The starting design is a 125-residue nanobody set against a DUF2642 domain-containing protein from Dyadobacter. All structures and outcomes here are computed, with effects on binding inferred from models of the complex and never measured.

Target sequence: MSKRLVRISSTQLSAQLQSLVKQEITAVLNNGKTYFGTLASFNENSLVIEDTRSHPHTLVISELYEVVYDANSALNINS

Starting nanobody: QVQLQESGGGLVQAGGSLRLSCAASGRTDSIYFMGWFRQAPGKEREFVATIDLILDSTYYTDSVKGRFTISRDNAKNTVYLQMNSLKPDDTAVYYCAAARGSGGGELTESEADYWGQGTQVTVSS

A model of the two together, with the target as the first chain:
């Protein structure tokens, strides 16, 4: 399965977070740090990403540069 | 691999109170939401309340706002539903649900990964 990466800027993120729940995402912070994992939850200020060791990380949305996900994997989430 | 056990149901007069509990056991480390649904006779199961176990935000269906409060214990394995000012229309089987993820607002049935077996709440007039 080939990858098709989609980048969502922080300004467009709130409209798209619901569709990413339970999907693997990469969060890229303004300071250059990245977190990879599954989107577990969000509210208007924060999101929670569960890493591959099942540890939750709470990230402040205003500190995000972008979120990246694989559109081919996302298309299969509800099948 | 996750089991949910409800307790605290029963018969109560209108205006009364009950506190439901739901204990989660098994592999609970990736459970980030817990909540309550209810099903009255002849009706579809409906959402009641949910809590995000990490962010601590709560959400309630409109008909219970101000009367019901969802909360949790410090270990995050048990949630409670404090039900005050009960009405006959609150009569239902109450189900605990748990999810590995959810967005803001109402927890949906499709988001719920695990379900309890239900506890009966009956509110007499």
């Amino acid at each position: 399965m080939s990858k098709r990466l989609v980048r969502i800027s922080s300004t467009q993120l709130s409209a798209q977070l619901q569709s990413l729940v339970k999907q693997e995402i990469t969060a890229v912070l303004n300071n250059g740090k990245t977190y990879f994992g599954t989107l577990a939850s969000f509210n208007e200020n924060s999101l929670v990403i569960e890493d591959t060791r099942s540890h939750p990380h709470t990230l402040v949305i205003s500190e995000l540069y972008e979120v990246v996900y694989d559109a081919n994997s996302a298309l299969n989430i509800n099948s | 691999q996750v089991q949910l056990q409800e307790s605290g149901g029963g018969l109560v007069q209108a205006g009364g109170s009950l506190r439901l509990s739901c204990a989660a056991s098994g592999r609970t480390d990736s459970i980030y939401f817990m909540g309550w649904f209810r099903q009255a006779p002849g009706k579809e199961r409906e959402f009641v309340a949910t809590i995000d176990l990490i962010l601590d935000s709560t959400y309630y269906t409109d008909s219970v706002k101000g009367r019901f409060t969802i909360s949790r214990d410090n270990a995050k394995n048990t949630v409670y539903l404090q039900m005050n000012s009960l009405k006959p229309d609150d009569t239902a089987v109450y189900y605990c649900a748990a999810a590995r993820g959810s967005g803001g607002g109402e927890l949906t049935e499709s988001e719920a990964d695990y379900w309890g077996q239900g506890t009966q709440v009956t509110v007499s007039s």

Residues are numbered sequentially along each chain, without an antibody numbering scheme. The nanobody's three binding loops sit mainly on the target's strands. In CDR1, Ser30 and Tyr32 hydrogen bond to target Glu50, and Phe33 rests on target Ser41. In CDR2, Asp52 hydrogen bonds to that same serine, while Ile54 and Leu55 together cover target Phe42, Val48 and Pro56. CDR3 pairs the backbone of Ser102 with that of target Ala40, and holds target Lys22 through Glu111 and Asp113. Each trial is compared with the reference, the best design so far.

Trial 1 makes the substitution D52E, which is expected to reduce affinity. Asp52 hydrogen bonds to target Ser41, but with glutamate the nanobody has no reliable placement. The charge is unchanged, so the extra methylene may fit poorly in this version of the loop.

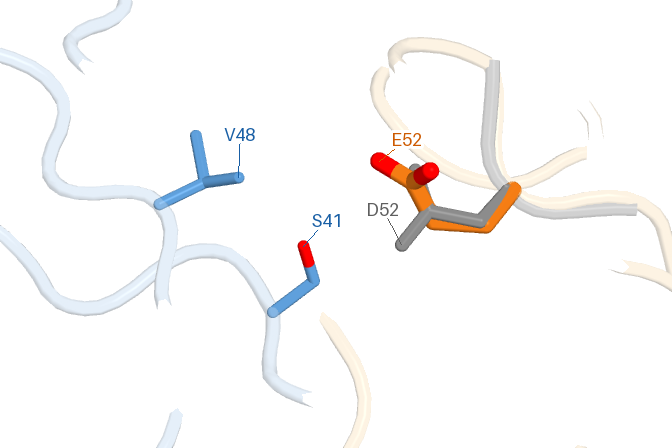
D52E overlaid on the reference pose near target Ser41 and Val48, with the old side chain gray, the new one orange and target residues blue. Only one of the repeated predictions is pictured each time, with dashes for its possible hydrogen bonds; the text goes by what most predictions agree on, which may be fewer bonds.

Trial 2 tries L55V, and a large drop in affinity is expected. Leu55 lies against target Phe42 and Val48, whereas the valine variant cannot be placed with confidence. Valine is also hydrophobic, but it is shorter and may fail to reach this patch.

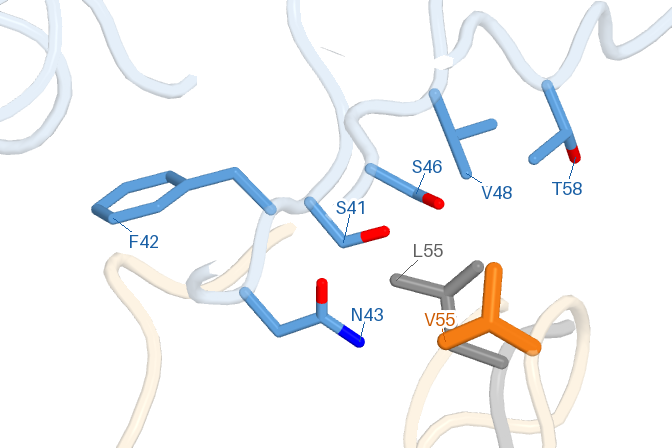
L55V beside target Phe42, Asn43 and Val48.

Trial 3 combines Y32H, F33D and L55I, a set expected to reduce affinity. It replaces two rings that cover target Ala40, Ser41, Glu50 and Pro56, and reshapes the side chain facing target Val48. The resulting pose is uncertain, and no single substitution can be blamed.

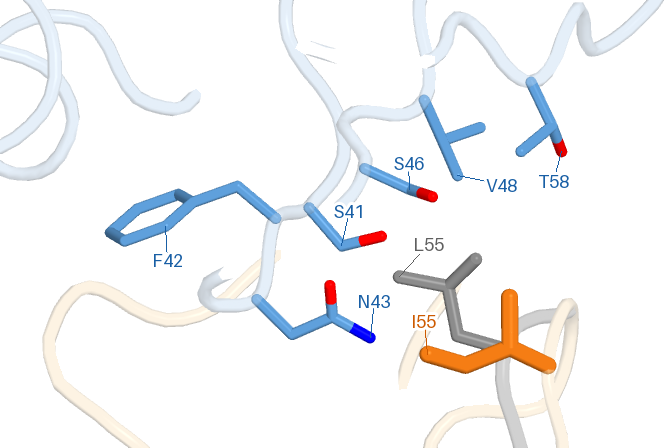
L55I overlaid on the reference pose near target Phe42 and Val48.

In trial 4, Y32F, G103L and G104L are expected to reduce affinity sharply. Phenylalanine lacks the hydroxyl that tyrosine can offer target Glu50, and the leucines add bulk where two glycines only graze target Gln18 and Phe42. Either could matter, but there is no dependable model of the new contacts.

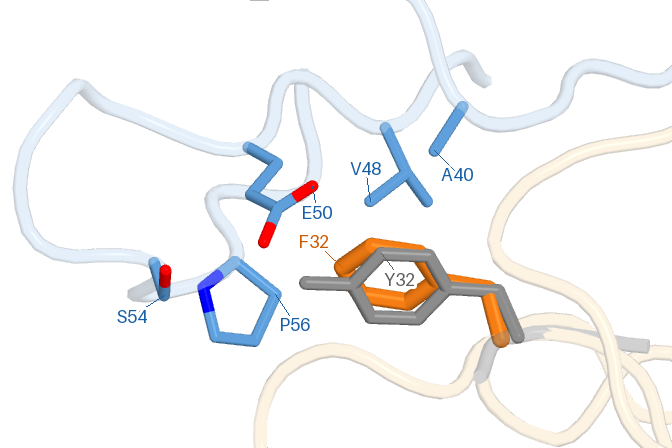
Y32F among target Ala40, Glu50 and Pro56.

Trial 5 introduces G104K, which is expected to enhance affinity. Where glycine hardly met the target, Lys104 makes a backbone hydrogen bond with target Gln18, lies against Phe42 and forms a salt bridge with Glu44. Lysine seems suited to this spot because its hydrocarbon stem can cover a ring while its charged tip reaches an acid. Although binder Ile54 loses contact with target Pro56, this design becomes the reference.

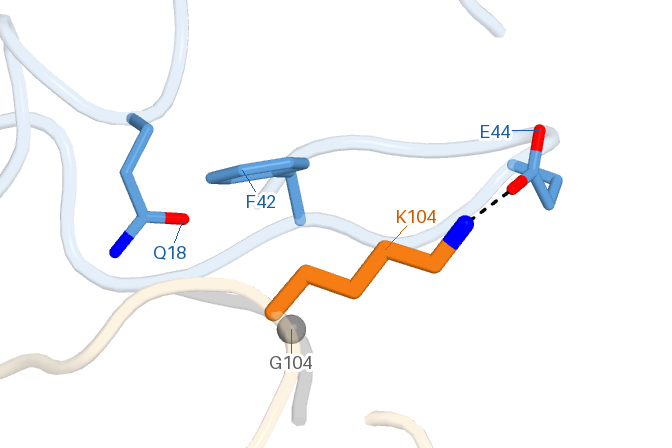
G104K with target Gln18, Phe42 and Glu44.

With L55Y in trial 6, predicted affinity falls steeply. In the reference, Leu55 nestles against target Phe42, Asn43 and Val48, while tyrosine yields no trustworthy pose. A long, rigid side chain with a polar tip may be hard to accommodate here.

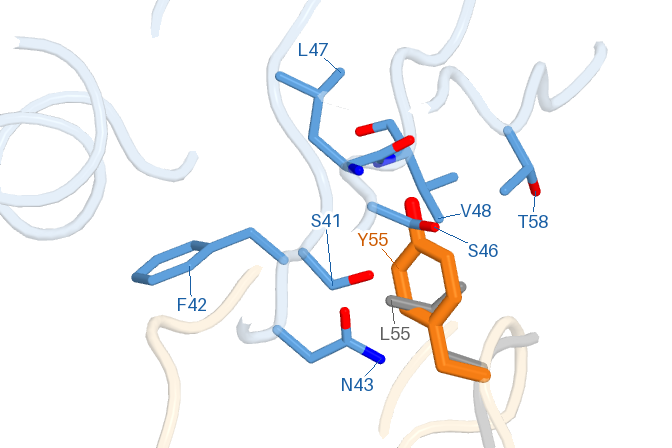
L55Y overlaid on the reference pose near target Phe42, Asn43 and Val48.

Trial 7 brings together D29N, S30F and S57T, and is expected to reduce affinity greatly. Binder Asp29 and Ser57 only brush the target, but Ser30 hydrogen bonds to target Glu50. Trading its small hydroxyl for a phenyl ring is a plausible cause, though that substitution is not isolated and the new pose is unresolved.

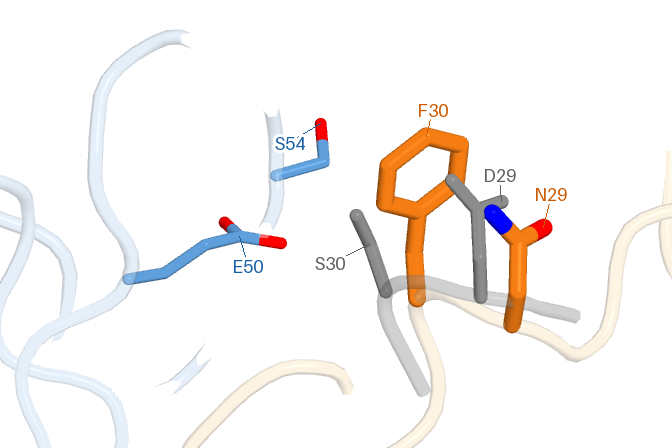
S30F and D29N near target Glu50 and Ser54.

D52L, in trial 8, is expected to reduce affinity by a wide margin. The leucine side chain cannot reproduce aspartate's hydrogen bond to target Ser41, and no convincing complex emerges. This suggests that the serine needs a polar partner.

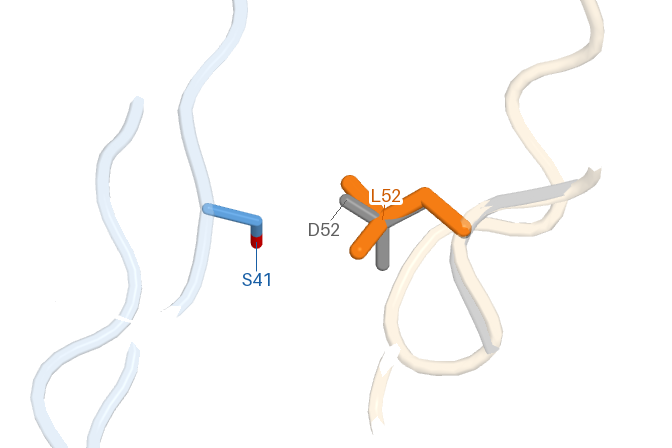
D52L overlaid on the reference pose next to target Ser41.

Trial 9 makes Y32P, F33Y and R100M, with a large loss of affinity expected. Proline removes both the ring and the hydroxyl of Tyr32 and constrains the backbone. That looks more disruptive than replacing Arg100, which only skims target Lys22 and Ala40, but the substitutions arrive together and leave the pose in doubt.

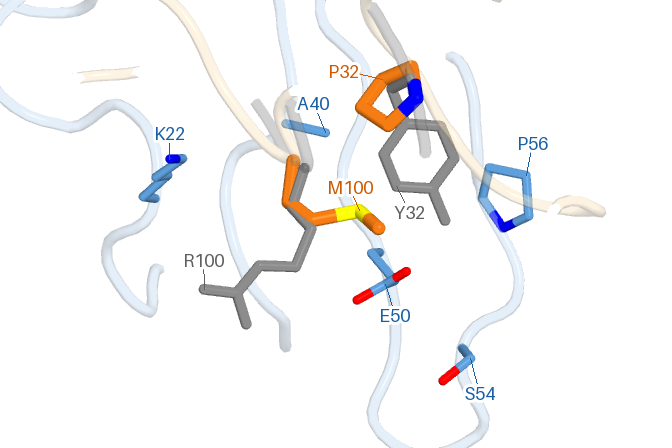
Y32P and R100M overlaid on the reference pose near target Lys22, Ala40, Glu50 and Pro56.

Trial 10 tests S102G, and affinity is expected to rise. The backbone hydrogen bond to target Ala40 is present before and after, so the contacts do not explain the gain. Glycine may simply let the loop adopt this shape more easily. It joins Lys104 in the reference.

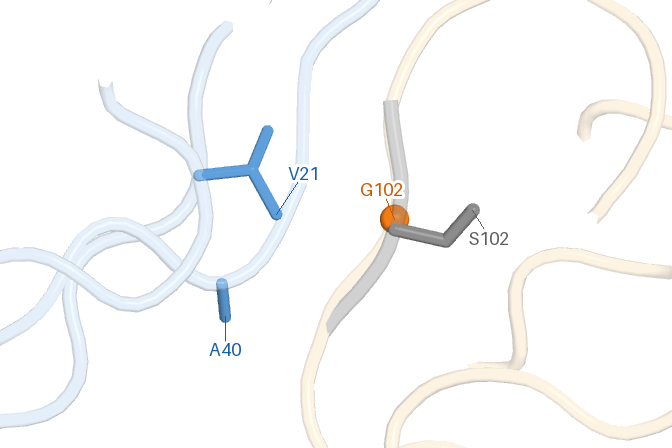
S102G beside target Val21 and Ala40.

In trial 11, D29Q, D52E and S57E together are expected to enhance affinity. Gln29 remains at the fringe of the interface. Glu52 keeps the hydrogen bond to target Ser41 and now also presses against it. Glu57 rests on target Asn43 and hydrogen bonds to it, where serine scarcely reached, although this brings a negative charge near target Glu44.

All three are carried forward, and none can take sole credit. D52E alone was unfavorable in the starting design, so either its effect depends on its surroundings or its companions outweigh its cost.

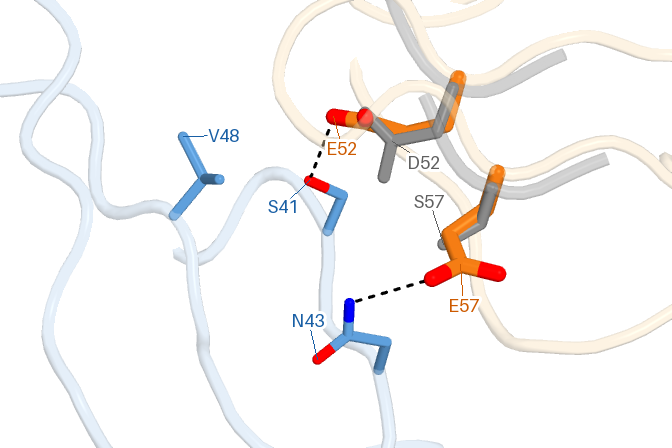
D52E and S57E with target Ser41, Asn43 and Val48.

Trial 12, Y32W, is expected to reduce affinity severely. Tyr32 fits against target Ala40, Glu50 and Pro56 while hydrogen bonding to the glutamate, and the tryptophan variant has no reliable pose. Its larger ring system and differently placed donor probably cannot do both jobs.

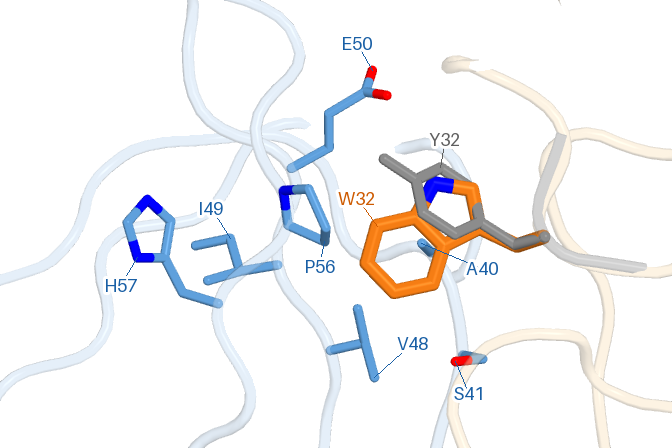
Y32W overlaid on the reference pose among target Ala40, Glu50 and Pro56.

For Y32R, F33Y and L55M in trial 13, the expectation is much lower affinity. Arginine could in principle pair with target Glu50, and methionine could cover target Val48, but the model supports no clear arrangement. Changing three well-seated side chains at once may cost too much shape complementarity.

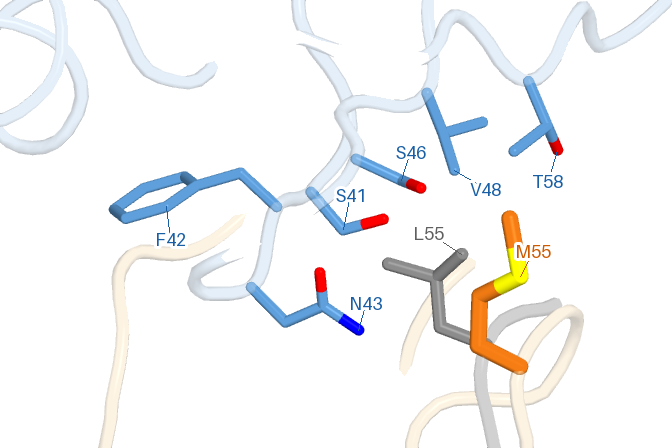
L55M overlaid on the reference pose near target Phe42, Asn43 and Val48.

Trial 14 makes G102A, which is expected to leave affinity about the same. Alanine preserves the backbone hydrogen bond to target Ala40, so there appears to be room for a methyl group. The reference keeps glycine.

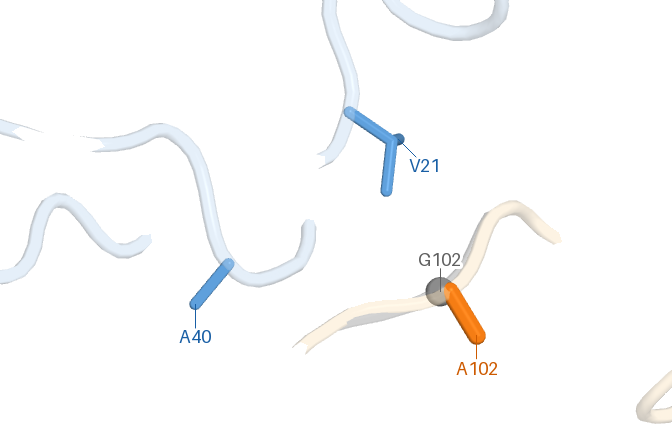
G102A beside target Val21 and Ala40.

Trial 15 combines F33Y, E52S and G102V, and is expected to reduce affinity markedly. The first two alter side chains that meet target Ser41, while valine puts a branched group beside the backbone link to target Ala40. Lost reach or crowding could be responsible, but the pose is too uncertain to tell.

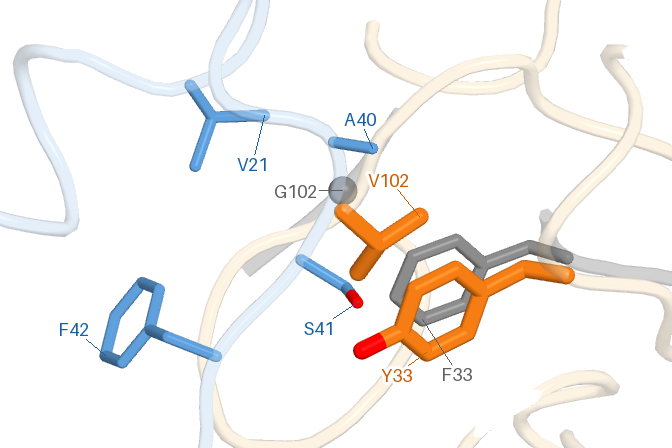
G102V and F33Y near target Val21, Ala40, Ser41 and Phe42.

In trial 16, S30A, E52D and L55F are expected to reduce affinity. Ala30 loses the hydrogen bond to target Glu50. Asp52 keeps its bond to target Ser41 but gives up the close packing, and binder Glu57 no longer rests on target Asn43. Phe55 retains leucine's contacts and adds target Ser41, Ser46 and Thr58, yet this broader footprint does not produce a net gain. Its individual effect is unknown, and the reference stands.

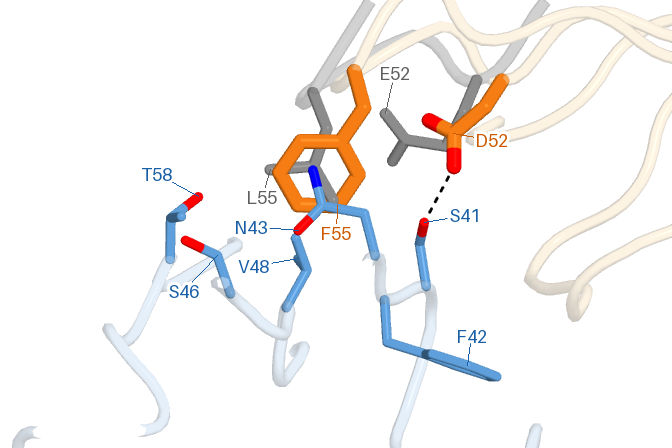
L55F and E52D with target Ser41, Phe42, Asn43 and Val48.

The best design overall comes from trial 11 and carries D29Q, D52E, S57E, S102G and G104K. Its interface is confidently modelled, and its predicted affinity is far better than that of the start. In this model, binder Ile54 again touches target Pro56, and Lys104 keeps its contacts with target Gln18 and Phe42 but lacks the salt bridge to Glu44.

Final nanobody: QVQLQESGGGLVQAGGSLRLSCAASGRTQSIYFMGWFRQAPGKEREFVATIELILDETYYTDSVKGRFTISRDNAKNTVYLQMNSLKPDDTAVYYCAAARGGGKGELTESEADYWGQGTQVTVSS

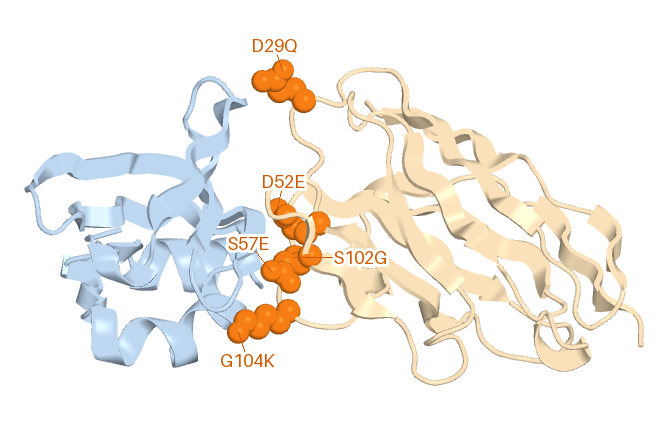
The whole final complex, with the target pale blue, the binder pale orange and side chains that differ from the start as orange spheres.

For this target, the predictions favor a binder that covers the hydrophobic patch of Phe42, Val48 and Pro56 while supplying hydrogen bonds to Glu50, Ser41 and Asn43. On the nanobody, that means tyrosine at 32 for both packing and hydrogen bonding, a small hydroxyl at 30, phenylalanine at 33, isoleucine at 54 and leucine at 55. Glutamates at 52 and 57 are favored as part of a combination that also includes Gln29.

In CDR3, the models prefer glycine or alanine at 102, where the backbone does the work, and lysine at 104 to reach across target Phe42. Binder Glu111 and Asp113 continue to hold target Lys22, though neither was varied. The predictions argue most clearly against tryptophan at 32, leucine at 52, and valine or tyrosine at 55. Other replacements at 32 and 33, and bulkier residues at 30 or 102, also look risky, but were tried only alongside other substitutions.